Tuning a nanobody against a bacterial RNA methyltransferase

The target is bacterial ribosomal RNA small subunit methyltransferase G: MSYLYTWSYIRERYPKLEMYLEELLKARKIFNLSGARNRDEFIKLIEESLAPLLIIKDWGDKNILDVGSGAGFPGIPLAIAEEDANFYLIDLSQKRCAFLNLVKSKLCLNNVDVFCGDIKDLKNNPQFIEAFDMVLSRAVSDMDYLKPMVFPLLKRGGSIVVFGKEGQGHFIKPGLVLLKEEKSL

The starting nanobody is: QVQLVESGGGLVQAGGSLRLSCAASRRTSDRYNMAWFRQAPGKEREFVAKILAVIGTTTYGDSVKGRFTISRDKGKNTVYLQMDSLKPEDTAVYYCAAQPSNRISYSPEGFDYWGQGTQVTVSS

Computed backbone of the complex, before any changes:
């Protein structure tokens, strides 16, 4: 059984993904926003960003934190696919945040907000304490490192999902495993 | 530019309820934190409640916590303040205000857009 979220399938289902890909290609020429160098590599990142949809089924009205969003992986593809969920994207880089805000504006992603700064700054703001149902990260693949950084920001019963290449967790396809941990009630 | 218009104020007996509305001239839910402030005669504007853009978390002033609820209609440009268990001390002009989503301030100086206010009077 093949991975469900192939480009041919998802571009028809989520038309804004093609608009996002166009913005990635433009910005790649100007800023070198990510390690991805061509159209096929961006498509692979978009496809893989949707993997959490396979293991999490109820996204509606949930608050999702994407740590180290970079050029928007996985946060932007997921925000396009799950319009009723709310996405908060964090990155330290001013250039990357400027790109994320451009994408939000051009694609009219009303369920996306962007924070340019250190995740540690959110812990000092009461508005963000236990504010998120889920934390996602592709940039930080070490669950043991990420968990203490984000734990105060998670609601009780909330979850952390990390993109890994191998090991224990939810096998998605060769080279992609999702590790999921839950914060106790 | 965001124009804000409050409505729903009036006279109410102590222990009663009122619901205030704040209509915005454009969408605020994706770009602006929205707040209610109030000002009693001879006093400074007091923070009442705030709702964040997008993720929608709420914060309340200590004097209203547990009695007031701020909410937002995701499909409309409207923010609400449900005021329950009203006390004479809640008598004030109530103002709707907006600040950019990345701003953390609770003080009036941190808010860029203001309505003209609606009077709430709570009789004993």
């Amino acid at each position: 059984m093949s991975y469900l979220y192939t480009w041919s399938y998802i571009r028809e289902r989520y038309p804004k993904l093609e608009m996002y890909l166009e913005e990635l290609l433009k910005a790649r020429k100007i800023f070198n926003l990510s390690g991805a160098r061509n159209r096929d590599e961006f498509i692979k990142l978009i496809e893989e960003s949707l993997a959490p949809l396979l293991i999490i089924k109820d996204w509606g009205d949930k608050n999702i934190l994407d740590v180290g969003s970079g050029a928007g992986f996985p946060g932007i593809p997921l925000a396009i696919a799950e319009e009723d969920a709310n996405f908060y994207l964090i990155d330290l880089s001013q250039k990357r945040c400027a790109f994320l805000n451009l994408v939000k504006s051009k694609l009219c992603l009303n369920n996306v907000d962007v924070f340019c700064g250190d995740i540690k700054d959110l812990k000092n703001n009461p508005q963000f304490i236990e504010a998120f149902d889920m934390v996602l990260s592709r940039a930080v693949s070490d669950m043991d490192y990420l968990k203490p950084m984000v734990f105060p920001l998670l609601k009780r019963g909330g979850s952390i999902v990390v993109f890994g290449k191998e090991g224990q967790g939810h096998f998605i396809k060769p080279g992609l495993v999702l590790l999921k941990e839950e914060k106790s009630l | 530019q965001v124009q804000l218009v409050e409505s729903g104020g009036g006279l109410v007996q102590a222990g009663g309820s009122l619901r205030l509305s704040c209509a915005a001239s454009r969408r605020t839910s994706d770009r602006y934190n929205m707040a209610w402030f109030r000002q009693a005669p001879g006093k400074e504007r007091e923070f009442v409640a705030k709702i964040l853009a997008v993720i929608g978390t709420t914060t309340y002033g200590d004097s209203v916590k547990g009695r007031f609820t701020i909410s937002r209609d995701k499909g409309k440009n409207t923010v609400y303040l449900q005021m329950d268990s009203l006390k004479p001390e809640d008598t004030a002009v109530y103002y709707c205000a907006a600040q950019p989503s990345n701003r953390i301030s609770y003080s009036p100086e941190g808010f860029d857009y203001w309505g003209q206010g609606t009077q709430v009077t709570v009789s004993s």

Every structure and binding outcome here is computed, not measured. Residues are numbered sequentially along each chain, not by an antibody scheme.

The site combines aromatic target residues, including Tyr88, Phe128 and Phe132, with polar neighbors. The nanobody's CDR2 loop lies against these rings and target Gln127, CDR1 meets target Lys104 and Asn110, and CDR3 reaches target Asp113. Each round mutates the baseline, the best design so far, and is compared with it.

Round 1. What does K50R do in CDR2?

Prediction: It is strongly disfavored. Binder Lys50 hydrogen bonds to target Gln127, whereas the arginine variant cannot be placed reliably. Keeping the positive charge is apparently not enough.

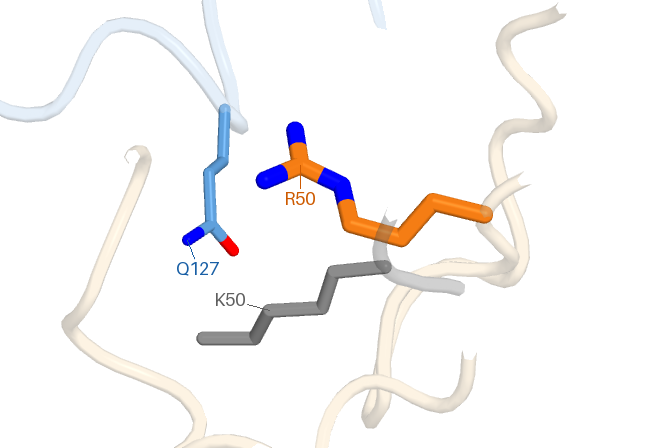
K50R beside target Gln127, with the old side chain gray, the new one orange and the target blue. Throughout, dashed lines are the polar contacts of just the one model drawn; a bond that most other predictions lack is treated as absent in the text.

Round 2. How does I55F fare in CDR2?

Prediction: Much weaker binding is expected. Binder Ile55 nestles against target Asn63, Tyr88, Phe128 and Phe132, and its backbone hydrogen bonds to Asn63. Phenylalanine yields no convincing complex, perhaps because its ring does not fit there.

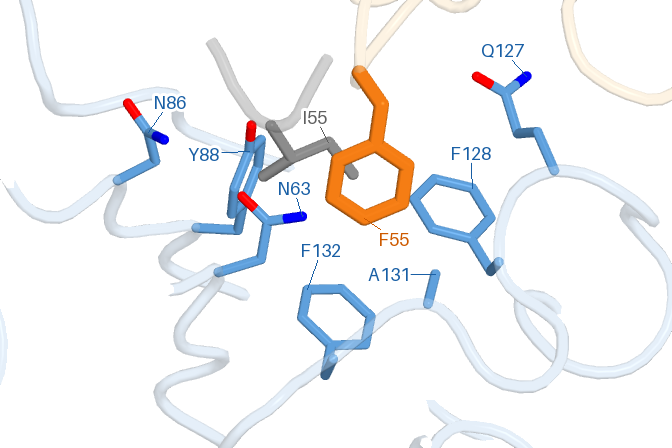
I55F among target Asn63, Tyr88, Phe128 and Phe132.

Round 3. What follows from D30G/L52I/I104L/Y106H?

Prediction: The set is harmful. Binder Gly30 keeps a backbone hydrogen bond to target Lys104 but lacks the aspartate's salt bridge, and binder His106 only grazes target Gln127, where tyrosine packed. Binder Ile52 retains the old contacts, while Leu104 gains packing against target Phe115, Asp121 and Phe128. The losses may outweigh the gains, but no single mutation can be blamed.

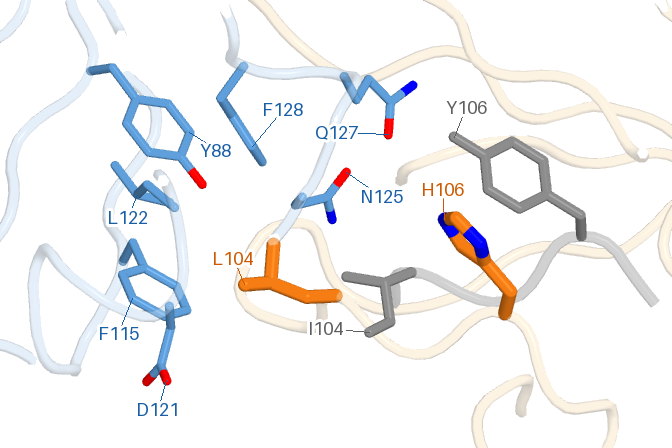
I104L and Y106H near target Phe115, Asp121, Gln127 and Phe128.

Round 4. What about R27S/L52F/I55L/T59S?

Prediction: The calculation strongly disfavors it and finds no dependable binding mode. In the baseline, binder Arg27 hydrogen bonds to target Asn110, binder Leu52 and Ile55 both touch target Phe128, and binder Thr59 skims target Gln127. Reshaping neighboring hydrophobic residues may spoil their fit, though the effects cannot be separated.

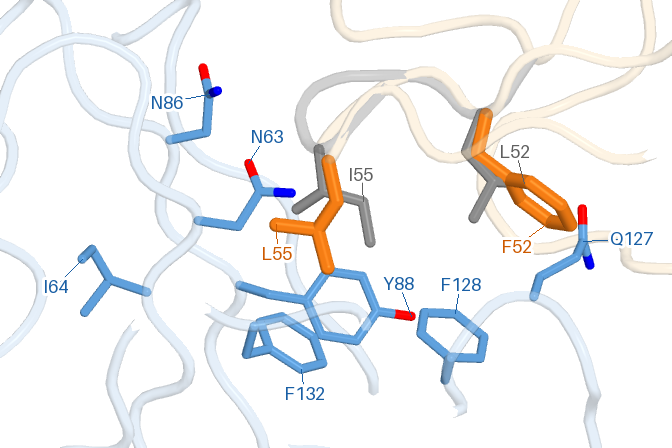
I55L and L52F, overlaid on the earlier pose, near target Tyr88, Gln127 and Phe128.

Round 5. What does R103P do in CDR3?

Prediction: It is helpful and becomes the baseline. Neither side chain touches the target steadily, but neighboring binder Asn102 now rests against target Phe115. Proline restricts the backbone, so the benefit may come through loop shape.

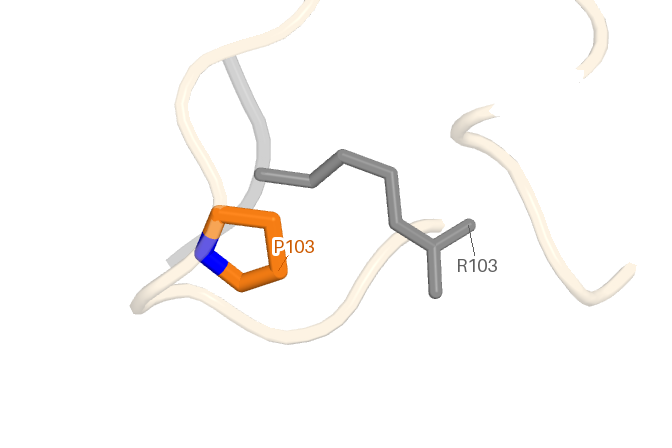
R103P, with no target residue close enough to draw.

Round 6. How does K50L fare?

Prediction: It is favored and is carried forward with R103P. In the previous baseline, binder Lys50 lies against target Gln127; leucine hardly reaches it. Binder Thr57 and the backbone of Thr58 gain hydrogen bonds to that glutamine, suggesting that the shorter side chain lets the loop settle differently. The salt bridge from binder Asp30 and the new Asn102 packing are lost.

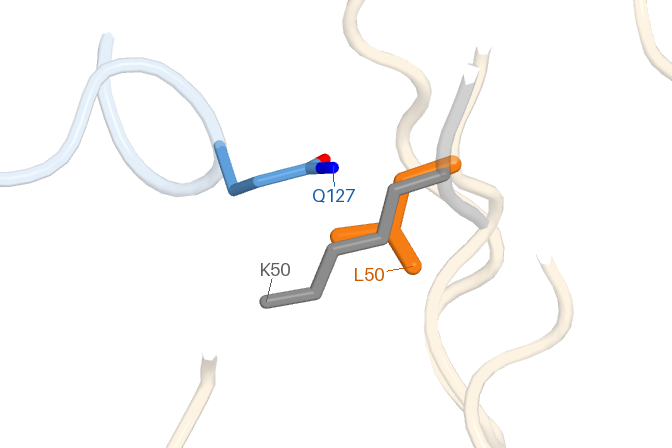
K50L beside target Gln127.

Round 7. What comes of R31K/L50F/N102R/Y106G?

Prediction: This variant is modelled to bind far more weakly. Binder Arg102 adds a salt bridge to target Asp113, and binder Phe50 meets target Gln127. However, binder Leu52 and Thr59 stop packing against that glutamine, binder Lys31 has no stable partner, and removing Tyr106 costs a hydrogen bond to target Asn125. New contacts alone do not guarantee improvement.

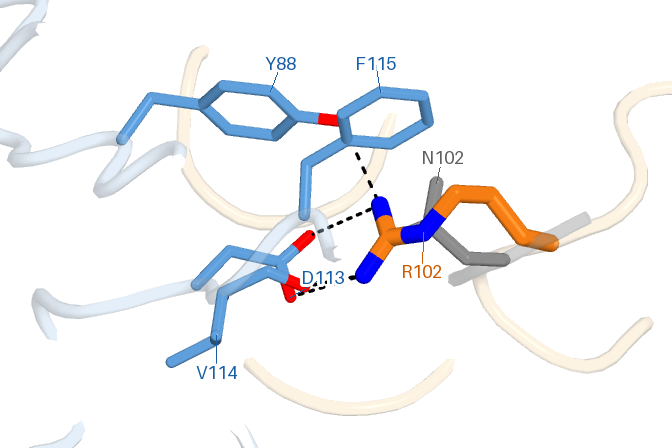
N102R near target Tyr88, Asp113, Val114 and Phe115.

Round 8. What does I104L do alone?

Prediction: It is harmless but no improvement, and is not kept. Leucine preserves the contact with target Phe128 and adds Gln127, while hydrogen bonds elsewhere are both gained and lost. Either isomer seems acceptable here.

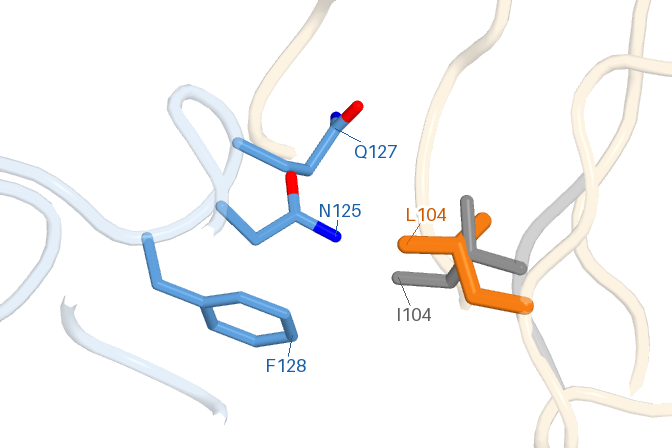
I104L near target Asn125, Gln127 and Phe128.

Round 9. What is the effect of I55T?

Prediction: It is very harmful, leaving no trustworthy pose. Threonine is branched like isoleucine but smaller and polar, so it probably covers the target's aromatic patch poorly. Together with I55F, this suggests that both shape and hydrophobicity matter.

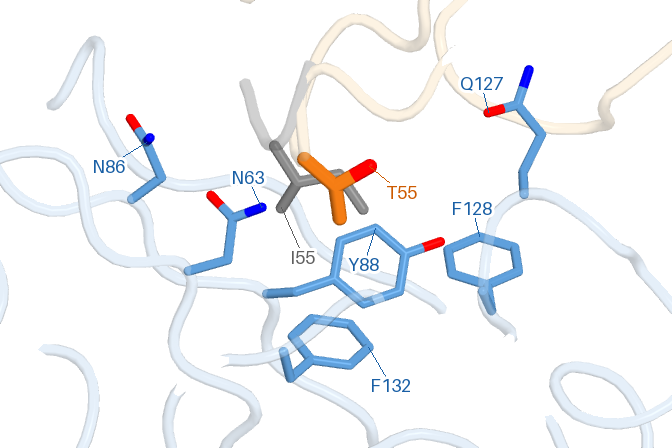
I55T, overlaid on the earlier pose, among target Asn63, Tyr88, Phe128 and Phe132.

Round 10. How does R31S fare in CDR1?

Prediction: It is neutral, so the baseline stands. Binder Arg31 only brushes target Lys104 and Ser105, and serine makes no lasting contact. There seems little to lose.

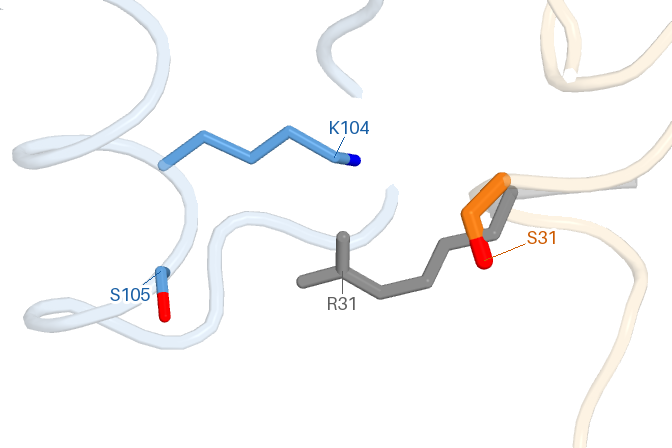
R31S near target Lys104 and Ser105.

Round 11. What does V54L do in CDR2?

Prediction: It is disfavored. Both side chains sit against target Asn86, Asn111, Val112 and Asp113. Despite some gains elsewhere, hydrogen bonds from binder Thr57 and Thr58 to target Gln127 disappear, as does the backbone bond from binder Asp30 to target Lys104. The extra bulk may nudge the nanobody out of position.

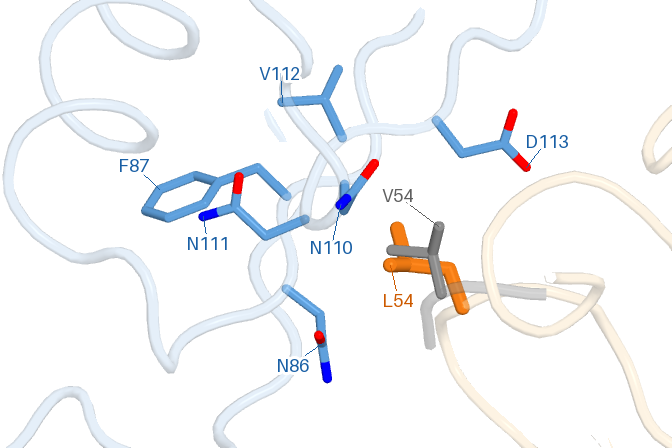
V54L against target Asn86, Asn111, Val112 and Asp113.

Round 12. What about R27K in CDR1?

Prediction: Little changes, and it is not adopted. Binder Arg27 leans on target Asn110, which lysine scarcely touches, suggesting that this contact contributes little.

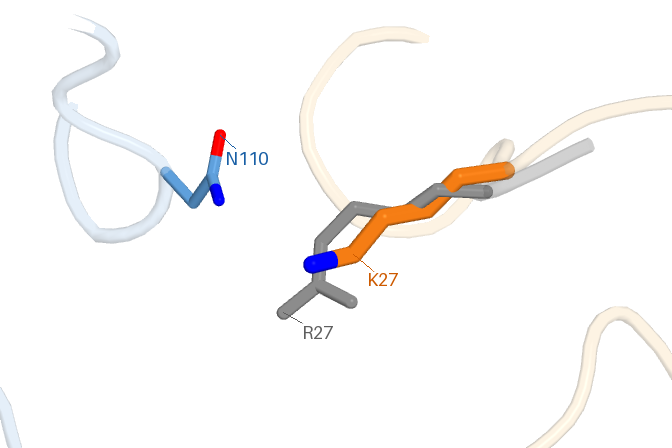
R27K beside target Asn110.

Round 13. What does S101K do in CDR3?

Prediction: The calculation strongly disfavors it. Binder Ser101 hydrogen bonds to target Asp113. Lysine might seem a natural partner for that acid, yet no reliable complex emerges, and the contacts do not explain why.

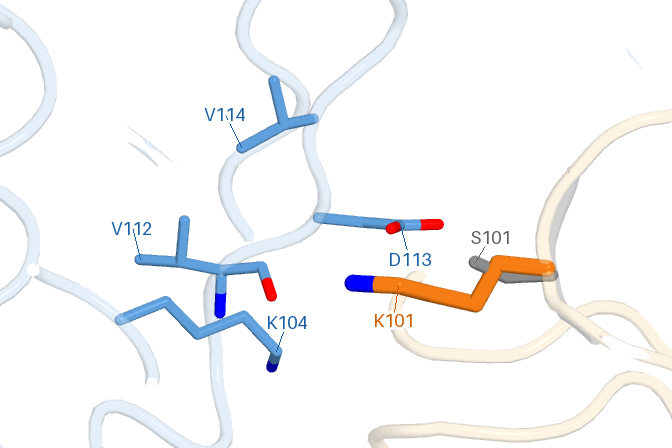
S101K, overlaid on the earlier pose, near target Lys104 and Asp113.

Round 14. What follows from D30Q/R31N/T57F/T59L?

Prediction: Far weaker binding is expected, and the variant has no credible placement. Binder Thr57 and Thr59 both hydrogen bond to target Gln127, which the replacement side chains cannot do. That is one plausible cause, but binder Asp30, which meets target Lys104 and Asn110, changes too, along with the peripheral Arg31.

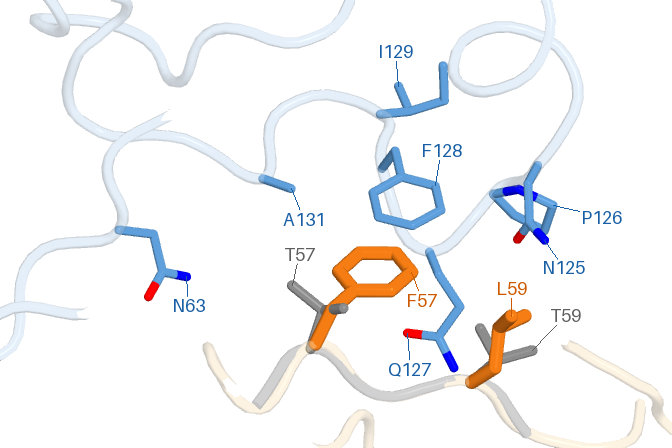
T57F and T59L, overlaid on the earlier pose, near target Gln127, Phe128 and Ala131.

Round 15. What does T57F do alone?

Prediction: It is very harmful by itself. The ring spreads across target Asn63, Gln127, Phe128, Ala131 and Phe132, but the threonine's hydrogen bonds to Gln127 vanish, and binder Thr58 and Thr59 lose contacts there too. Broader packing apparently cannot replace this polar network.

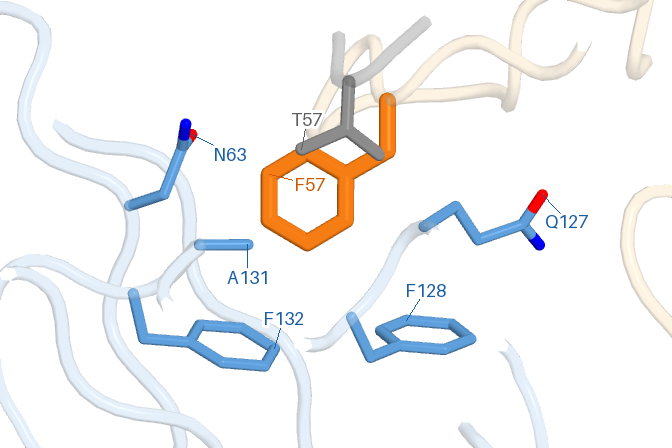
T57F among target Asn63, Gln127, Phe128, Ala131 and Phe132.

Round 16. How does R27L fare?

Prediction: It is harmless, and the baseline is unchanged. Leucine gives up the contact with target Asn110, while binder Asp30 trades its backbone hydrogen bond to target Lys104 for a salt bridge. Position 27 again looks tolerant.

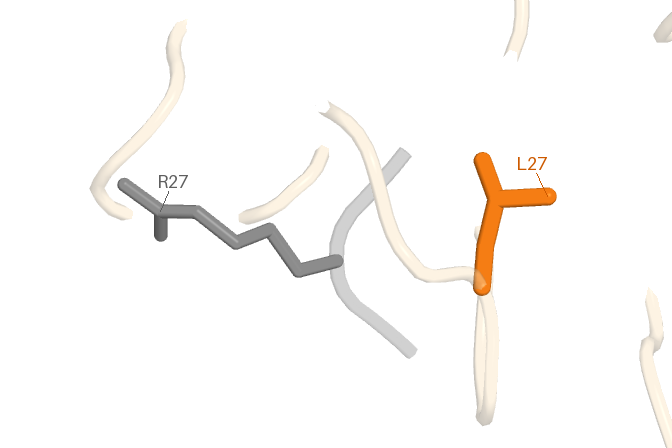
R27L, with the old binder overlaid on the new pose and no target residue close enough to draw.

Round 17. What comes of L50K/G56R/S101H/I104L?

Prediction: The variant is computed to bind more tightly and becomes the baseline. Binder Arg56 forms a salt bridge with target Asp61, where glycine had no steady partner. Binder Leu104 lies against target Phe115, Asp121 and Asn125 instead of Phe128, and its backbone hydrogen bonds to Asn125. Restored binder Lys50 bonds through its backbone to target Gln127, while binder His101 loses the serine's bond to target Asp113. The salt bridge and repacked CDR3 may explain the gain, but I104L alone was neutral and no mutation can take sole credit.

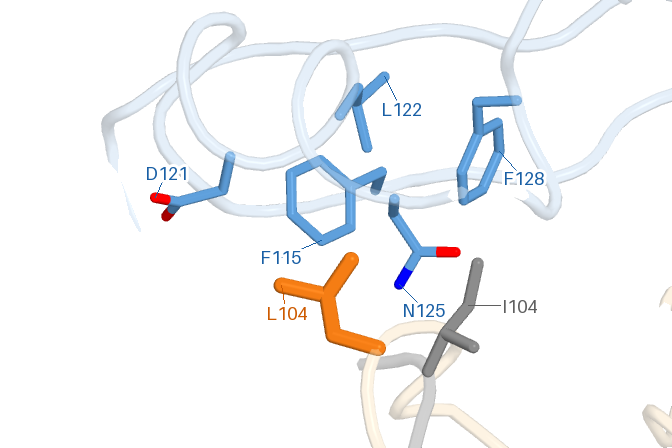
I104L, with the old binder overlaid on the new pose, near target Phe115, Asp121 and Asn125.

The best design overall carries G56R/S101H/R103P/I104L, with position 50 back at lysine. It is predicted to bind far more tightly than the starting nanobody, through a confidently modelled interface.

Its sequence is: QVQLVESGGGLVQAGGSLRLSCAASRRTSDRYNMAWFRQAPGKEREFVAKILAVIRTTTYGDSVKGRFTISRDKGKNTVYLQMDSLKPEDTAVYYCAAQPHNPLSYSPEGFDYWGQGTQVTVSS

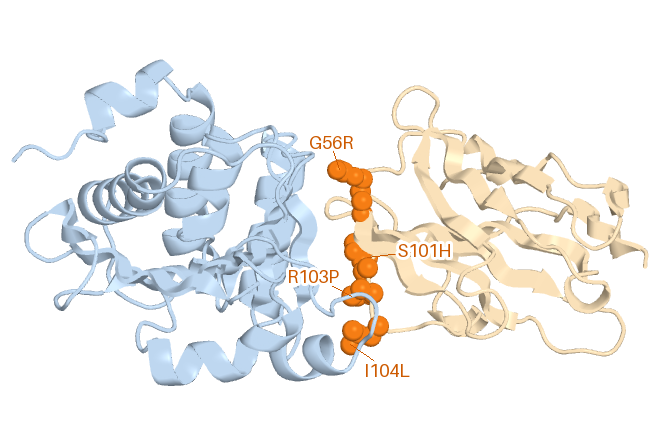
The final complex, with the target pale blue, the binder pale orange and side chains that differ from the start as orange spheres.

The predictions favor a closely fitted CDR2. Binder Leu52 and Ile55 supply aliphatic side chains for the aromatic patch around target Phe128, a compact Val54 suits the surface beside target Val112, and a small, polar Thr57 supports hydrogen bonding to target Gln127. Around this core, they favor proline at binder position 103 and accept leucine or isoleucine at 104. The best model also pairs binder Asp30 with target Lys104, binder Arg56 with target Asp61, and binder Tyr106 with target Asn125, although none of these is tested alone.

Binder positions 27 and 31 appear tolerant, and lysine or leucine can serve at 50, depending on context. The calculations argue against arginine at 50, leucine at 54, an aromatic or small polar residue at 55, phenylalanine at 57 and lysine at 101. Above all, they favor preserving the shape and hydrogen bonding of CDR2 over adding bulk to its core.